In the patch of this target that the binder covers, one residue stands apart: a glutamate, the only acidic side chain in a surface made mostly of small, greasy and aromatic residues. It sits close to a phenylalanine, a glycine, an asparagine and a serine, so a binder has to satisfy a charge and a greasy surface almost side by side.

The target is the RnfC barrel sandwich hybrid domain-containing protein from Bacillota, and the binder is a minibinder of 89 residues. Everything that follows, structures and outcomes alike, is computed: the outcomes are predictions of binding taken from a model's own scoring of the interface, and nothing here has been measured.

Target sequence: MTNISLEPEVVYIAKSQHVGAPAIPVVSVGDHVSSGQLIGKIPENSLGAAIHASISGTVVEIGNSFIAVRRD

Starting binder sequence: SIYNINQTFPLKPSKDGKTFDLYFEVDGDNIVLTYEKGKNGITIYKDGRTEEYELTDDVVDKIDILDDYEKAAVKIAVPVLREIIAKNQ

Structure prediction before any mutation:
């Protein structure tokens, strides 16, 4: 455990954080994001939670279930 | 929001690329989920204990070493992990 860093190069941010529809990405692959920046919005007229970047970095992948950000 | 803290799942591949670790911190507890390429299962680490489970739709409900809050956090991560597994098989 001590040899495993909790600072990985890429983090995966789930688009579904609660009951309801997955958040809709408001960023694209290649965009730089700041920690705390809104990256996924609640679908209109839907239950769900907005999602925000947990780190500063570059969006490297947007999948069906996640937005992936590479750490600066 | 509390969801911002729980939305991030650091992922670390092993040096040989064969295994992938997802890290969680829930109420001060550190949990690691590990998947191995080519297998249909996950390894759960918590508090020095390691357990292995088949990756079924209800796997998280079966993980006895996790409390209800930890299970809720892991359930958010499972769809992400399944997609990563599918892309890396």
């Amino acid at each position: 455990m001590t040899n495993i860093s909790l600072e990985p190069e890429v983090v995966y941010i789930a688009k579904s954080q609660h009951v309801g529809a997955p958040a809709i990405p408001v960023v694209s692959v290649g965009d730089h994001v700041s920690s705390g920046q809104l990256i996924g919005k609640i679908p209109e007229n839907s239950l769900g939670a907005a999602i925000h970047a947990s780190i500063s970095g570059t969006v490297v992948e947007i999948g069906n279930s996640f937005i992936a950000v590479r750490r600066d | 929001s509390i969801y911002n803290i729980n939305q991030t799942f650091p992922l670390k591949p092993s040096k040989d690329g064969k295994t992938f670790d997802l890290y969680f911190e829930v109420d001060g507890d550190n949990i690691v989920l590990t998947y191995e390429k080519g297998k249909n299962g996950i390894t759960i680490y918590k508090d020095g204990r390691t357990e292995e489970y088949e990756l079924t739709d209800d796997v998280v409900d079966k993980i006895d070493i996790l409390d209800d809050y930890e299970k809720a956090a892991v359930k958010i991560a499972v769809p992400v992990l399944r997609e990563i597994i599918a892309k890396n098989q």

The glutamate is the target's Glu61. In the starting model, the binder's Lys87 forms a salt bridge with it. Lys87 belongs to a long helix, which also places Glu83 against the target's Gly63, Asn64 and Phe66, Val80 against Ala14, Ser65 and Phe66, Ile84 against Tyr12, and Ile76 against Gln17. The binder's first strand lies along a target strand, and its Gln7 and Phe9 make backbone-to-backbone hydrogen bonds with the target's Ala14 and Tyr12.

Each round below applies one or two changes to the template, the best design so far. It first says what the old residues do, which is a good place to pause and guess.

## Round 1: positions 12 and 83

The changes are lysine 12 to valine and glutamate 83 to tyrosine. The binder's Lys12, at the end of the first strand, only grazes the target's Ser5. Glu83, on the helix, is far busier: it lies against Gly63, Asn64 and Phe66, and its side chain hydrogen-bonds to the backbone of Asn64 and Ser65 and to Ser65's side chain.

Here is the call for the pair: predicted binding is down, and by a wide margin. The template stays as it was. The model no longer places the binder reliably, so there are no new contacts to read. Tyrosine is bulkier than glutamate and has no negative charge, which probably costs the Asn64–Ser65 contacts, though the two changes are not separated here.

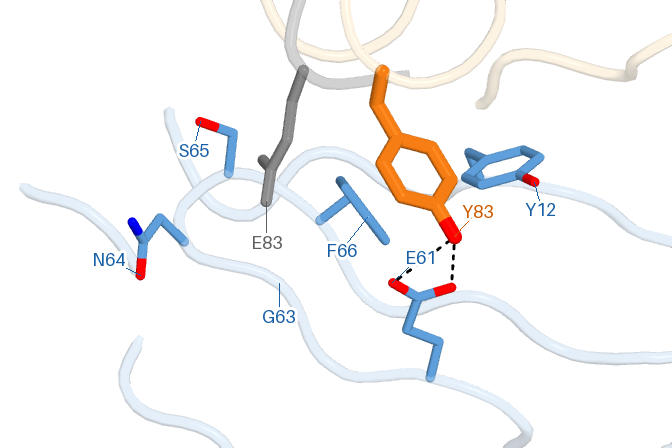
Close-up of glutamate 83 to tyrosine, with the old side chain in gray, the new one in orange and the target's residues, including Glu61, Asn64, Ser65 and Phe66, in blue. Only one of the repeated predictions is pictured each time, with dashes for its possible hydrogen bonds; some don't hold up in repeat predictions, and the text doesn't count them.

## Round 2: position 79

The change is proline 79 to glutamate. Pro79 sits in the binder's helix, one turn before Glu83, and has only a glancing contact with the target's Ser65.

Carrying proline 79 to glutamate, the binder is predicted to bind better than the template, and it becomes the new template. The contacts do not explain the gain: Glu79 also just brushes Ser65, and elsewhere the binder's Tyr23 lets go of the target's Ile4. A likely reason lies inside the binder, since proline generally fits poorly within a helix and glutamate fits well.

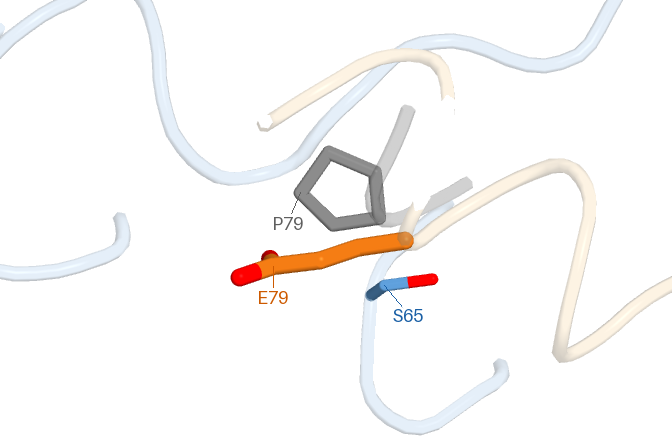
Close-up of proline 79 to glutamate, with the target's Ser65.

## Round 3: positions 6 and 10

The changes are asparagine 6 to glutamine and proline 10 to alanine. Asn6, in the loop before the first strand, has no lasting contact with the target. Pro10, in the strand, rests against the target's Pro8.

Applied to the template, the pair is predicted to favor binding, and both changes are carried forward. Gln6 now lies against the target's Ile13 and Ile51, and its side chain hydrogen-bonds to the backbone of His52. Ala10 keeps the contact with Pro8. Nearby, the binder's Tyr3 and Ala72 both come to rest on the target's His18. Glutamine's extra length probably helps it reach these neighbors, but the gain in predicted binding cannot be assigned to either change.

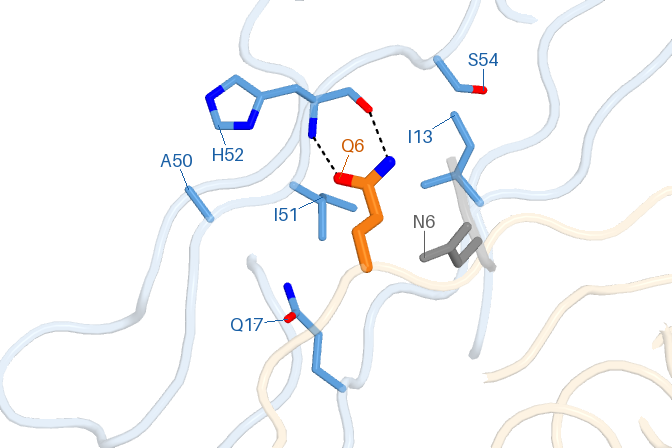
Close-up of asparagine 6 to glutamine, the old binder laid onto the new pose, with the target's Ile13, Ile51, His52 and Ser54 among the residues drawn.

## Round 4: positions 9 and 83

The changes are phenylalanine 9 to methionine and glutamate 83 to leucine. Phe9 pairs through its backbone with the target's Tyr12, and its ring covers Tyr12 and Ala14. Glu83 still has its full set of contacts with Gly63, Asn64, Ser65 and Phe66.

Against the target, this double variant is predicted to perform far worse than the template, which is kept. The binder shifts in its modelled pose. Met9 retains the backbone pairing but loses the side-chain contacts, and Leu83 touches only Phe66. A few contacts appear elsewhere, including a hydrogen bond from the binder's Glu79 to Ser65, while Tyr3 leaves His18. Leucine's side chain cannot hydrogen-bond, which is a plausible part of the loss, but this round alone cannot say how much belongs to Met9.

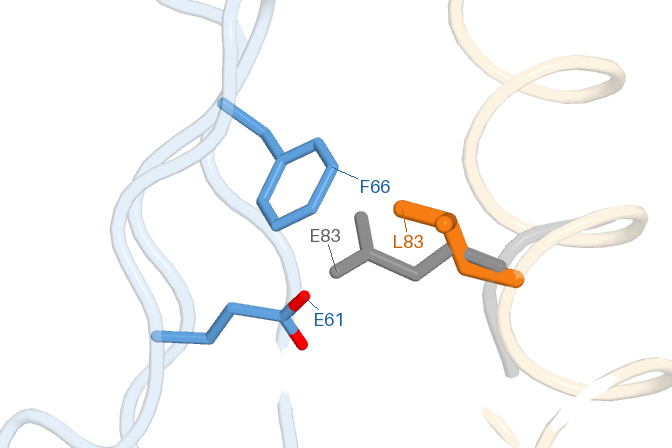
Close-up of glutamate 83 to leucine, the old binder laid onto the new pose, with the target's Glu61 and Phe66.

## Round 5: positions 79 and 84

The changes are glutamate 79 to lysine and isoleucine 84 to glutamine. In the current template, Glu79 lies against the target's Ser65, and Ile84, further along the helix, lies against Tyr12.

After these two changes, the binder is predicted to hold on to the target more loosely than the template does, so neither is kept. Lys79 has only a faint contact with Ser65, and Gln84 barely reaches Tyr12 and Phe66. A polar glutamine probably suits those two aromatic residues less well than isoleucine, though the reversed charge at position 79 may matter too.

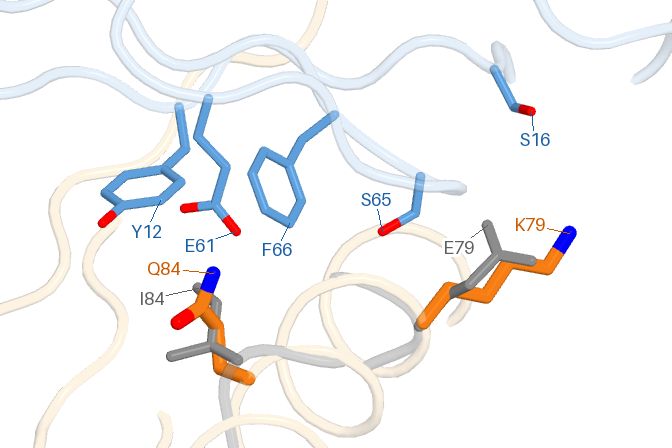
Close-up of glutamate 79 to lysine and isoleucine 84 to glutamine, with the target's Tyr12, Ser65 and Phe66 among the residues drawn.

## Round 6: positions 3 and 6

The changes are tyrosine 3 to isoleucine and glutamine 6 to proline. Both residues are in the binder's opening loop. Tyr3 rests on the target's His18 and Val19, while Gln6 touches Ile13 and Ile51 and hydrogen-bonds to the backbone of His52.

In this variant, predicted recognition of the target is poorer, and the template is unchanged. Neither Ile3 nor Pro6 keeps a stable contact. The binder's Ile5 also loses its backbone hydrogen bond to Gln17, while Thr8 gains a hydrogen bond to Ser54. Losing the aromatic ring beside His18 is a reasonable suspect, but the two changes arrive together.

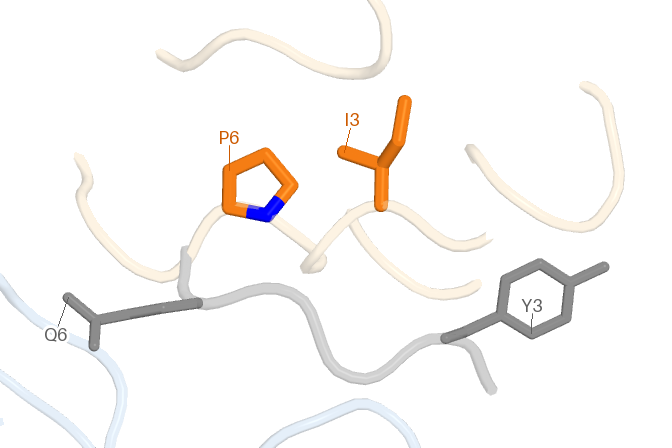
Close-up of tyrosine 3 to isoleucine and glutamine 6 to proline, the old binder laid onto the new pose, with no target residue close enough to be drawn.

## Round 7: positions 83 and 87

The changes are glutamate 83 to isoleucine and lysine 87 to phenylalanine. Glu83 makes the same contacts and hydrogen bonds as before around Asn64 and Ser65. Lys87, one turn further along the helix, holds the salt bridge with the target's Glu61.

Here is the call for this pair: predicted binding is sharply down, and the template stays. The model again fails to settle on a dependable pose, so the new side chains' contacts cannot be described. Both replacements are uncharged and greasy, so neither can restore the lost polar contacts, which probably contributes.

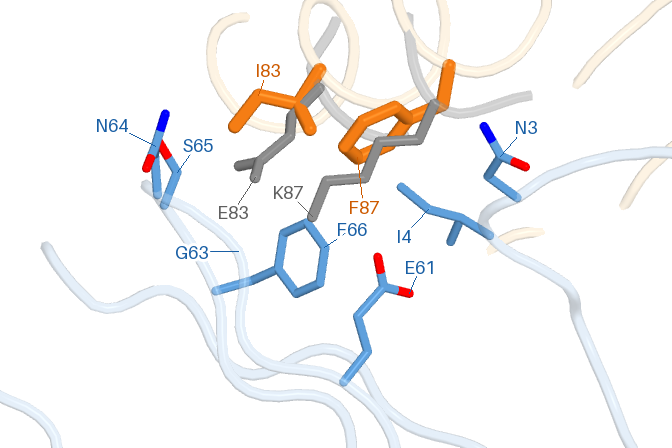
Close-up of glutamate 83 to isoleucine and lysine 87 to phenylalanine, with the target's Glu61, Asn64, Ser65 and Phe66 among the residues drawn.

## Round 8: position 2

The change is isoleucine 2 to asparagine. Ile2, near the start of the binder's loop, is only just in touch with the target's Val19.

Carrying isoleucine 2 to asparagine, the binder is predicted to bind like the template, which is retained. Asn2 has no lasting contact with the target. With so little contact to lose, a flat prediction is unsurprising.

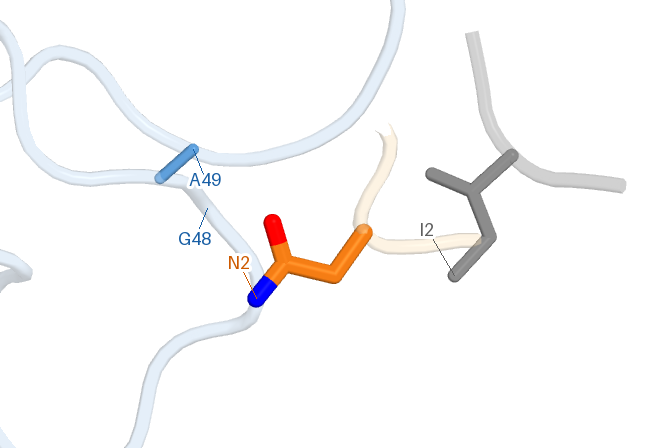
Close-up of isoleucine 2 to asparagine, the old binder laid onto the new pose, with the target's Gly48 and Ala49.

## Round 9: positions 3 and 6

The changes are tyrosine 3 to arginine and glutamine 6 to histidine. As before, Tyr3 covers the target's His18 and Val19, and Gln6 contacts Ile13, Ile51 and the backbone of His52.

Applied to the template, the pair is predicted to disfavor binding, and it is dropped. His6 stays engaged: it touches Ile51 and His52 and hydrogen-bonds to both the backbone and the side chain of His52. The binder's Thr8 also gains a hydrogen bond to Ser54. Arg3, however, finds no stable partner. Arginine lacks tyrosine's aromatic ring, so the lost contact with His18 is again a likely contributor, though not an isolated one.

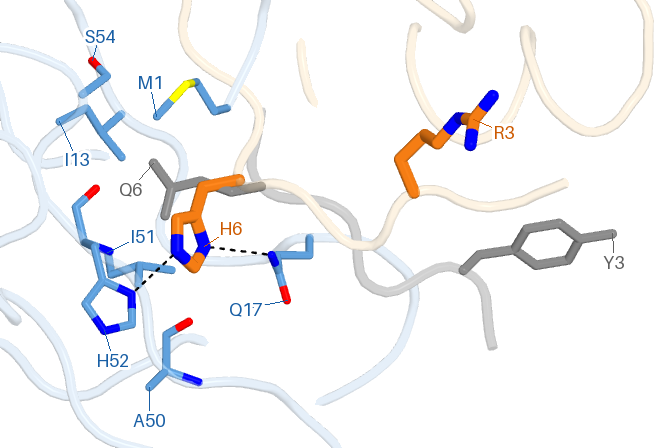
Close-up of tyrosine 3 to arginine and glutamine 6 to histidine, with the target's Ile13, Ile51, His52 and Ser54 among the residues drawn.

## Round 10: positions 5 and 69

The changes are isoleucine 5 to alanine and tyrosine 69 to serine. Ile5, in the loop, makes a backbone hydrogen bond to the target's Gln17. Tyr69, early in the helix, leans on His18.

Against the target, the double variant is predicted to perform on a par with the template, which remains in place. Ala5 merely skims Gln17, and Ser69 touches nothing for long. Together, these contacts seem to be worth little in the prediction, although two opposite effects could also cancel.

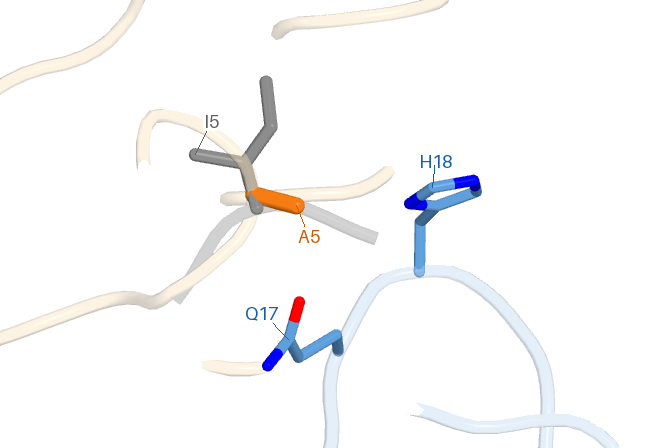
Close-up of isoleucine 5 to alanine, with the target's Gln17 and His18.

## Round 11: positions 7 and 9

The changes are glutamine 7 to leucine and phenylalanine 9 to methionine. Both residues are in the first strand. Gln7 pairs through its backbone with the target's Ala14. Phe9 does the same with Tyr12, and its side chain covers Tyr12 and Ala14.

After these changes, the binder is predicted to hold on to the target more tightly than the template does, so both are carried forward. Leu7 and Met9 reproduce the contacts of the residues they replace, so the gain is not explained at the changed positions. Elsewhere, the binder's Gln6 and Thr8 each gain a hydrogen bond to Ser54, and Glu79 gains one to Ser16. These may help, but neither change can be credited on its own.

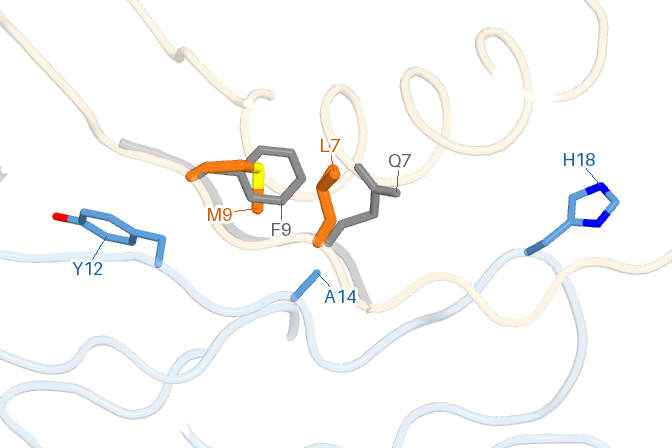
Close-up of glutamine 7 to leucine and phenylalanine 9 to methionine, with the target's Tyr12, Ala14 and His18.

## Round 12: position 2

The change is isoleucine 2 to asparagine, now on the new template. Here Ile2 lies more firmly against the target's Val19.

In this variant, predicted recognition of the target is intact, neither better nor worse, and the template is kept. Asn2 still rests on Val19. The binder's Ile5 gains a backbone pairing with Gln17, and Ile76 reaches His18, yet these additions bring no predicted gain.

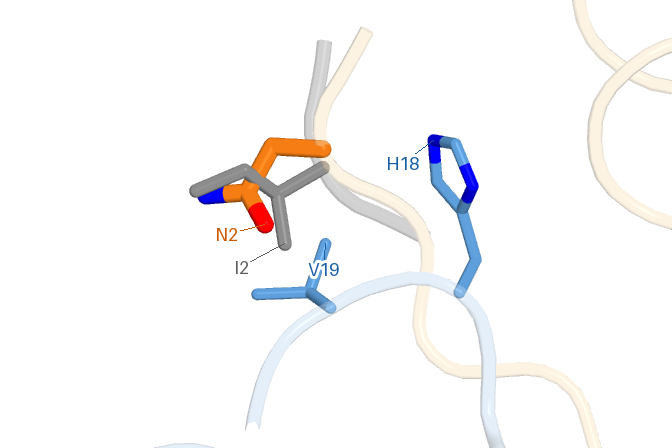
Close-up of isoleucine 2 to asparagine, with the target's His18 and Val19.

## Round 13: position 23

The change is tyrosine 23 to valine. Tyr23 is in the binder's second strand, at the edge of the interface, and only skims the target's Pro8.

Here is the call for tyrosine 23 to valine: predicted binding is flat, and the template stands. Val23 makes no lasting contact. The smaller side chain gives up very little, which fits the result.

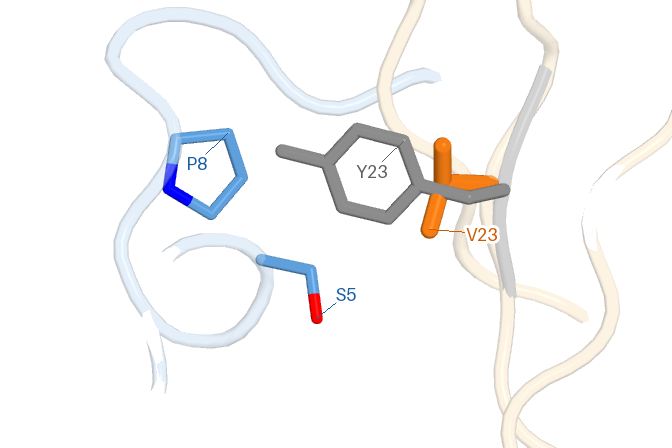
Close-up of tyrosine 23 to valine, with the target's Ser5 and Pro8.

## Round 14: positions 9 and 79

The changes are methionine 9 to phenylalanine and glutamate 79 to proline, each restoring an earlier residue. Met9 pairs with the target's Tyr12 and covers Tyr12 and Ala14. Glu79 hydrogen-bonds to Ser16 and lies against Ser65.

Carrying both changes, the binder is predicted to bind worse than the template, which is not replaced. Phe9 makes the same contacts as Met9. Pro79 loses the hydrogen bond to Ser16 and hardly meets Ser65, while the binder's Ile84 gains contact with Phe66. The contacts point toward position 79, where proline probably also strains the helix, but a cost from Phe9 is not ruled out.

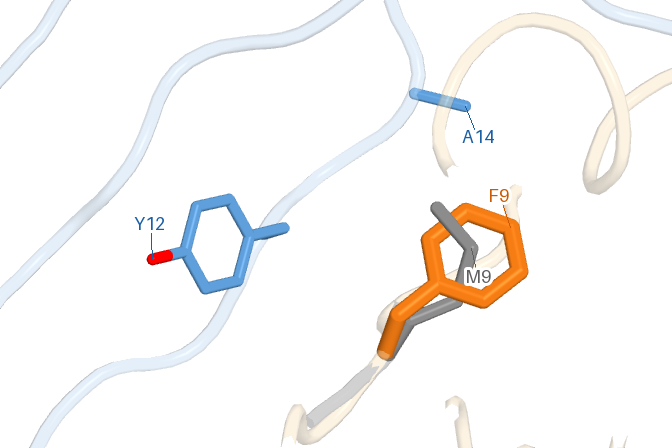
Close-up of methionine 9 to phenylalanine, with the target's Tyr12 and Ala14.

## Round 15: position 80

The change is valine 80 to isoleucine. Val80 faces the target from the middle of the helix's contact surface, touching Ala14, Ser65 and Phe66.

Applied to the template, valine 80 to isoleucine is predicted to disfavor binding, and it is set aside. Ile80 touches the same three residues, but the binder's Met9 loses its contact with Ala14. Isoleucine is slightly larger, so it may crowd this spot. As the only change, it carries the predicted loss alone.

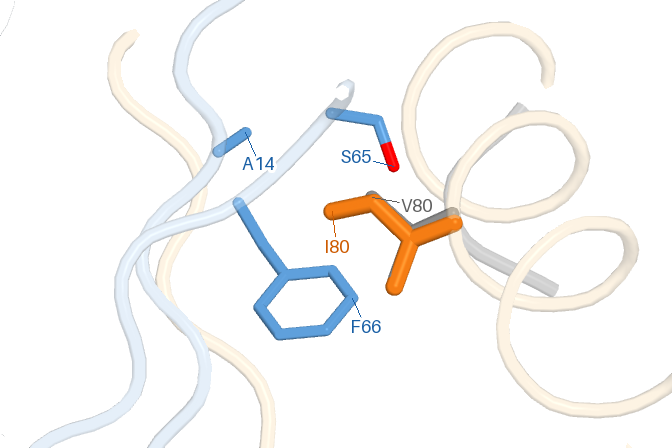
Close-up of valine 80 to isoleucine, with the target's Ala14, Ser65 and Phe66.

## Round 16: position 6

The change is glutamine 6 to asparagine. Gln6 now has a rich set of contacts: it lies against the target's Ile13 and Ile51, its side chain hydrogen-bonds to the backbone of His52, and it has a further hydrogen bond to Ser54.

Against the target, the asparagine 6 form is predicted to perform on a par with the template, which stays. Asn6 is shorter and only lightly meets Ala50, Ile51 and His52, and the binder's Val80 loses touch with Ala14. The contacts suggest a loss that the prediction does not show, a reminder that counting contacts is not the same as predicting binding.

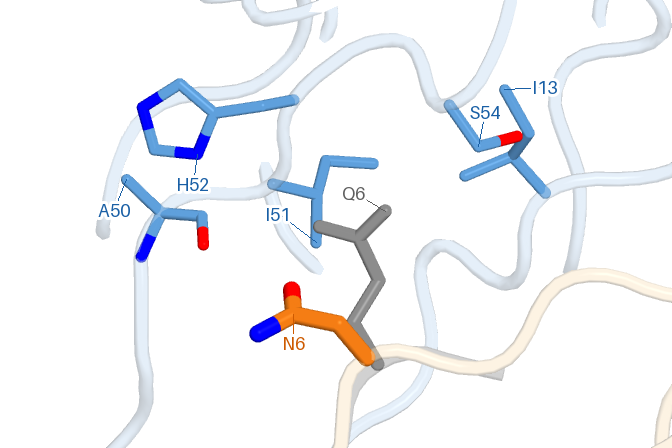
Close-up of glutamine 6 to asparagine, with the target's Ile13, Ile51, His52 and Ser54 among the residues drawn.

## Round 17: positions 76 and 79

The changes are isoleucine 76 to lysine and glutamate 79 to proline. Ile76, on the helix, lies against the target's Ser16 and Gln17. Glu79 hydrogen-bonds to Ser16 and rests on Ser65.

After these changes, the binder is predicted to hold on to the target more loosely than the template does, and the template is unchanged. Lys76 keeps Ser16 but loses Gln17. Pro79 makes a backbone hydrogen bond to Ser65, but the bond to Ser16 is gone. Proline's poor fit in a helix is again a likely factor, with any share from Lys76 unresolved.

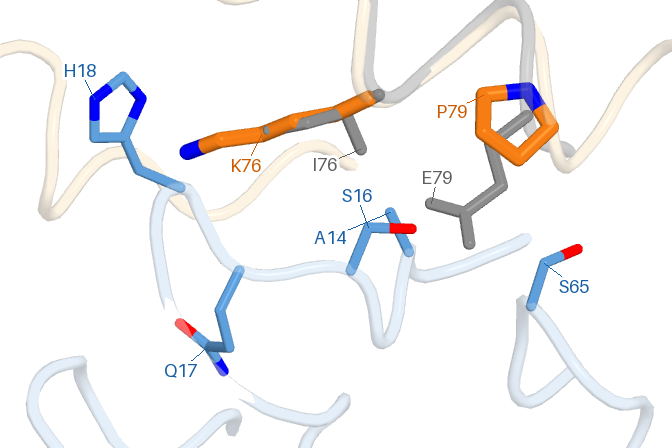
Close-up of isoleucine 76 to lysine and glutamate 79 to proline, with the target's Ser16, Gln17 and Ser65 among the residues drawn.

## The best design and what the target wants

The overall best is the template set in round 11. It differs from the start by glutamine 6, leucine 7, methionine 9, alanine 10 and glutamate 79, and it is predicted to bind far better than the starting design.

Final binder sequence: SIYNIQLTMALKPSKDGKTFDLYFEVDGDNIVLTYEKGKNGITIYKDGRTEEYELTDDVVDKIDILDDYEKAAVKIAVEVLREIIAKNQ

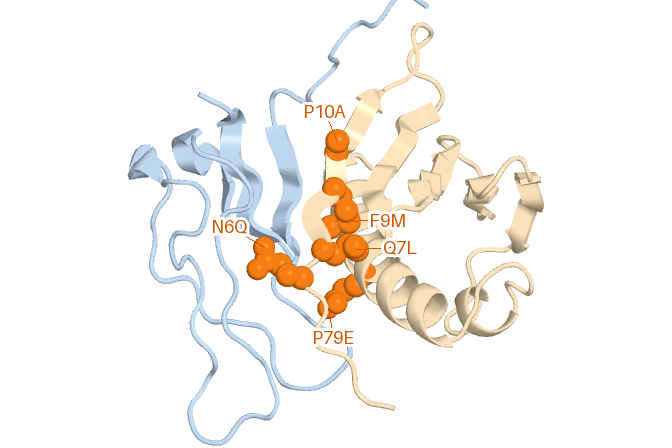
The whole final complex, with the target in pale blue, the binder in pale orange and the side chains that differ from the start as orange spheres.

The predictions favor keeping an acid at position 83, to answer the target's Asn64, Ser65 and Phe66. Tyrosine, leucine and isoleucine there all coincide with large predicted losses, though each came with a second change. Lysine 87 is the natural partner for the target's Glu61, but its one replacement came alongside a change at 83, so its own weight is unknown.

Between these charges, the helix appears to want greasy side chains of the right size. Valine 80 has the clearest support, since isoleucine alone is predicted to be worse. Isoleucine at 76 and 84 is favored more tentatively, because the polar or charged replacements were tested only in pairs. At 79, glutamate is predicted to beat proline in a clean comparison, and later pairs containing proline or lysine there also fare worse.

In the first strand, the backbone pairing with the target's Tyr12 and Ala14 persists in every reliably modelled variant at positions 7 and 9. Leucine 7 with methionine 9 is favored as a pair, and methionine has not been shown to beat phenylalanine by itself. Alanine 10 keeps the contact with Pro8, but it was tested only together with glutamine 6.

In the opening loop, an aromatic tyrosine at 3 looks worth keeping beside His18, since both replacements accompany predicted losses. Position 6 accepts glutamine or asparagine about equally, while proline and histidine there were tried only with tyrosine 3 already gone. Positions 2 and 23 look tolerant of the single changes tried, and 5 and 69 tolerate theirs as a pair, which makes them reasonable places to adjust other properties.

What the predictions advise against is removing the acid at 83, putting proline back into the helix at 79, or enlarging valine 80.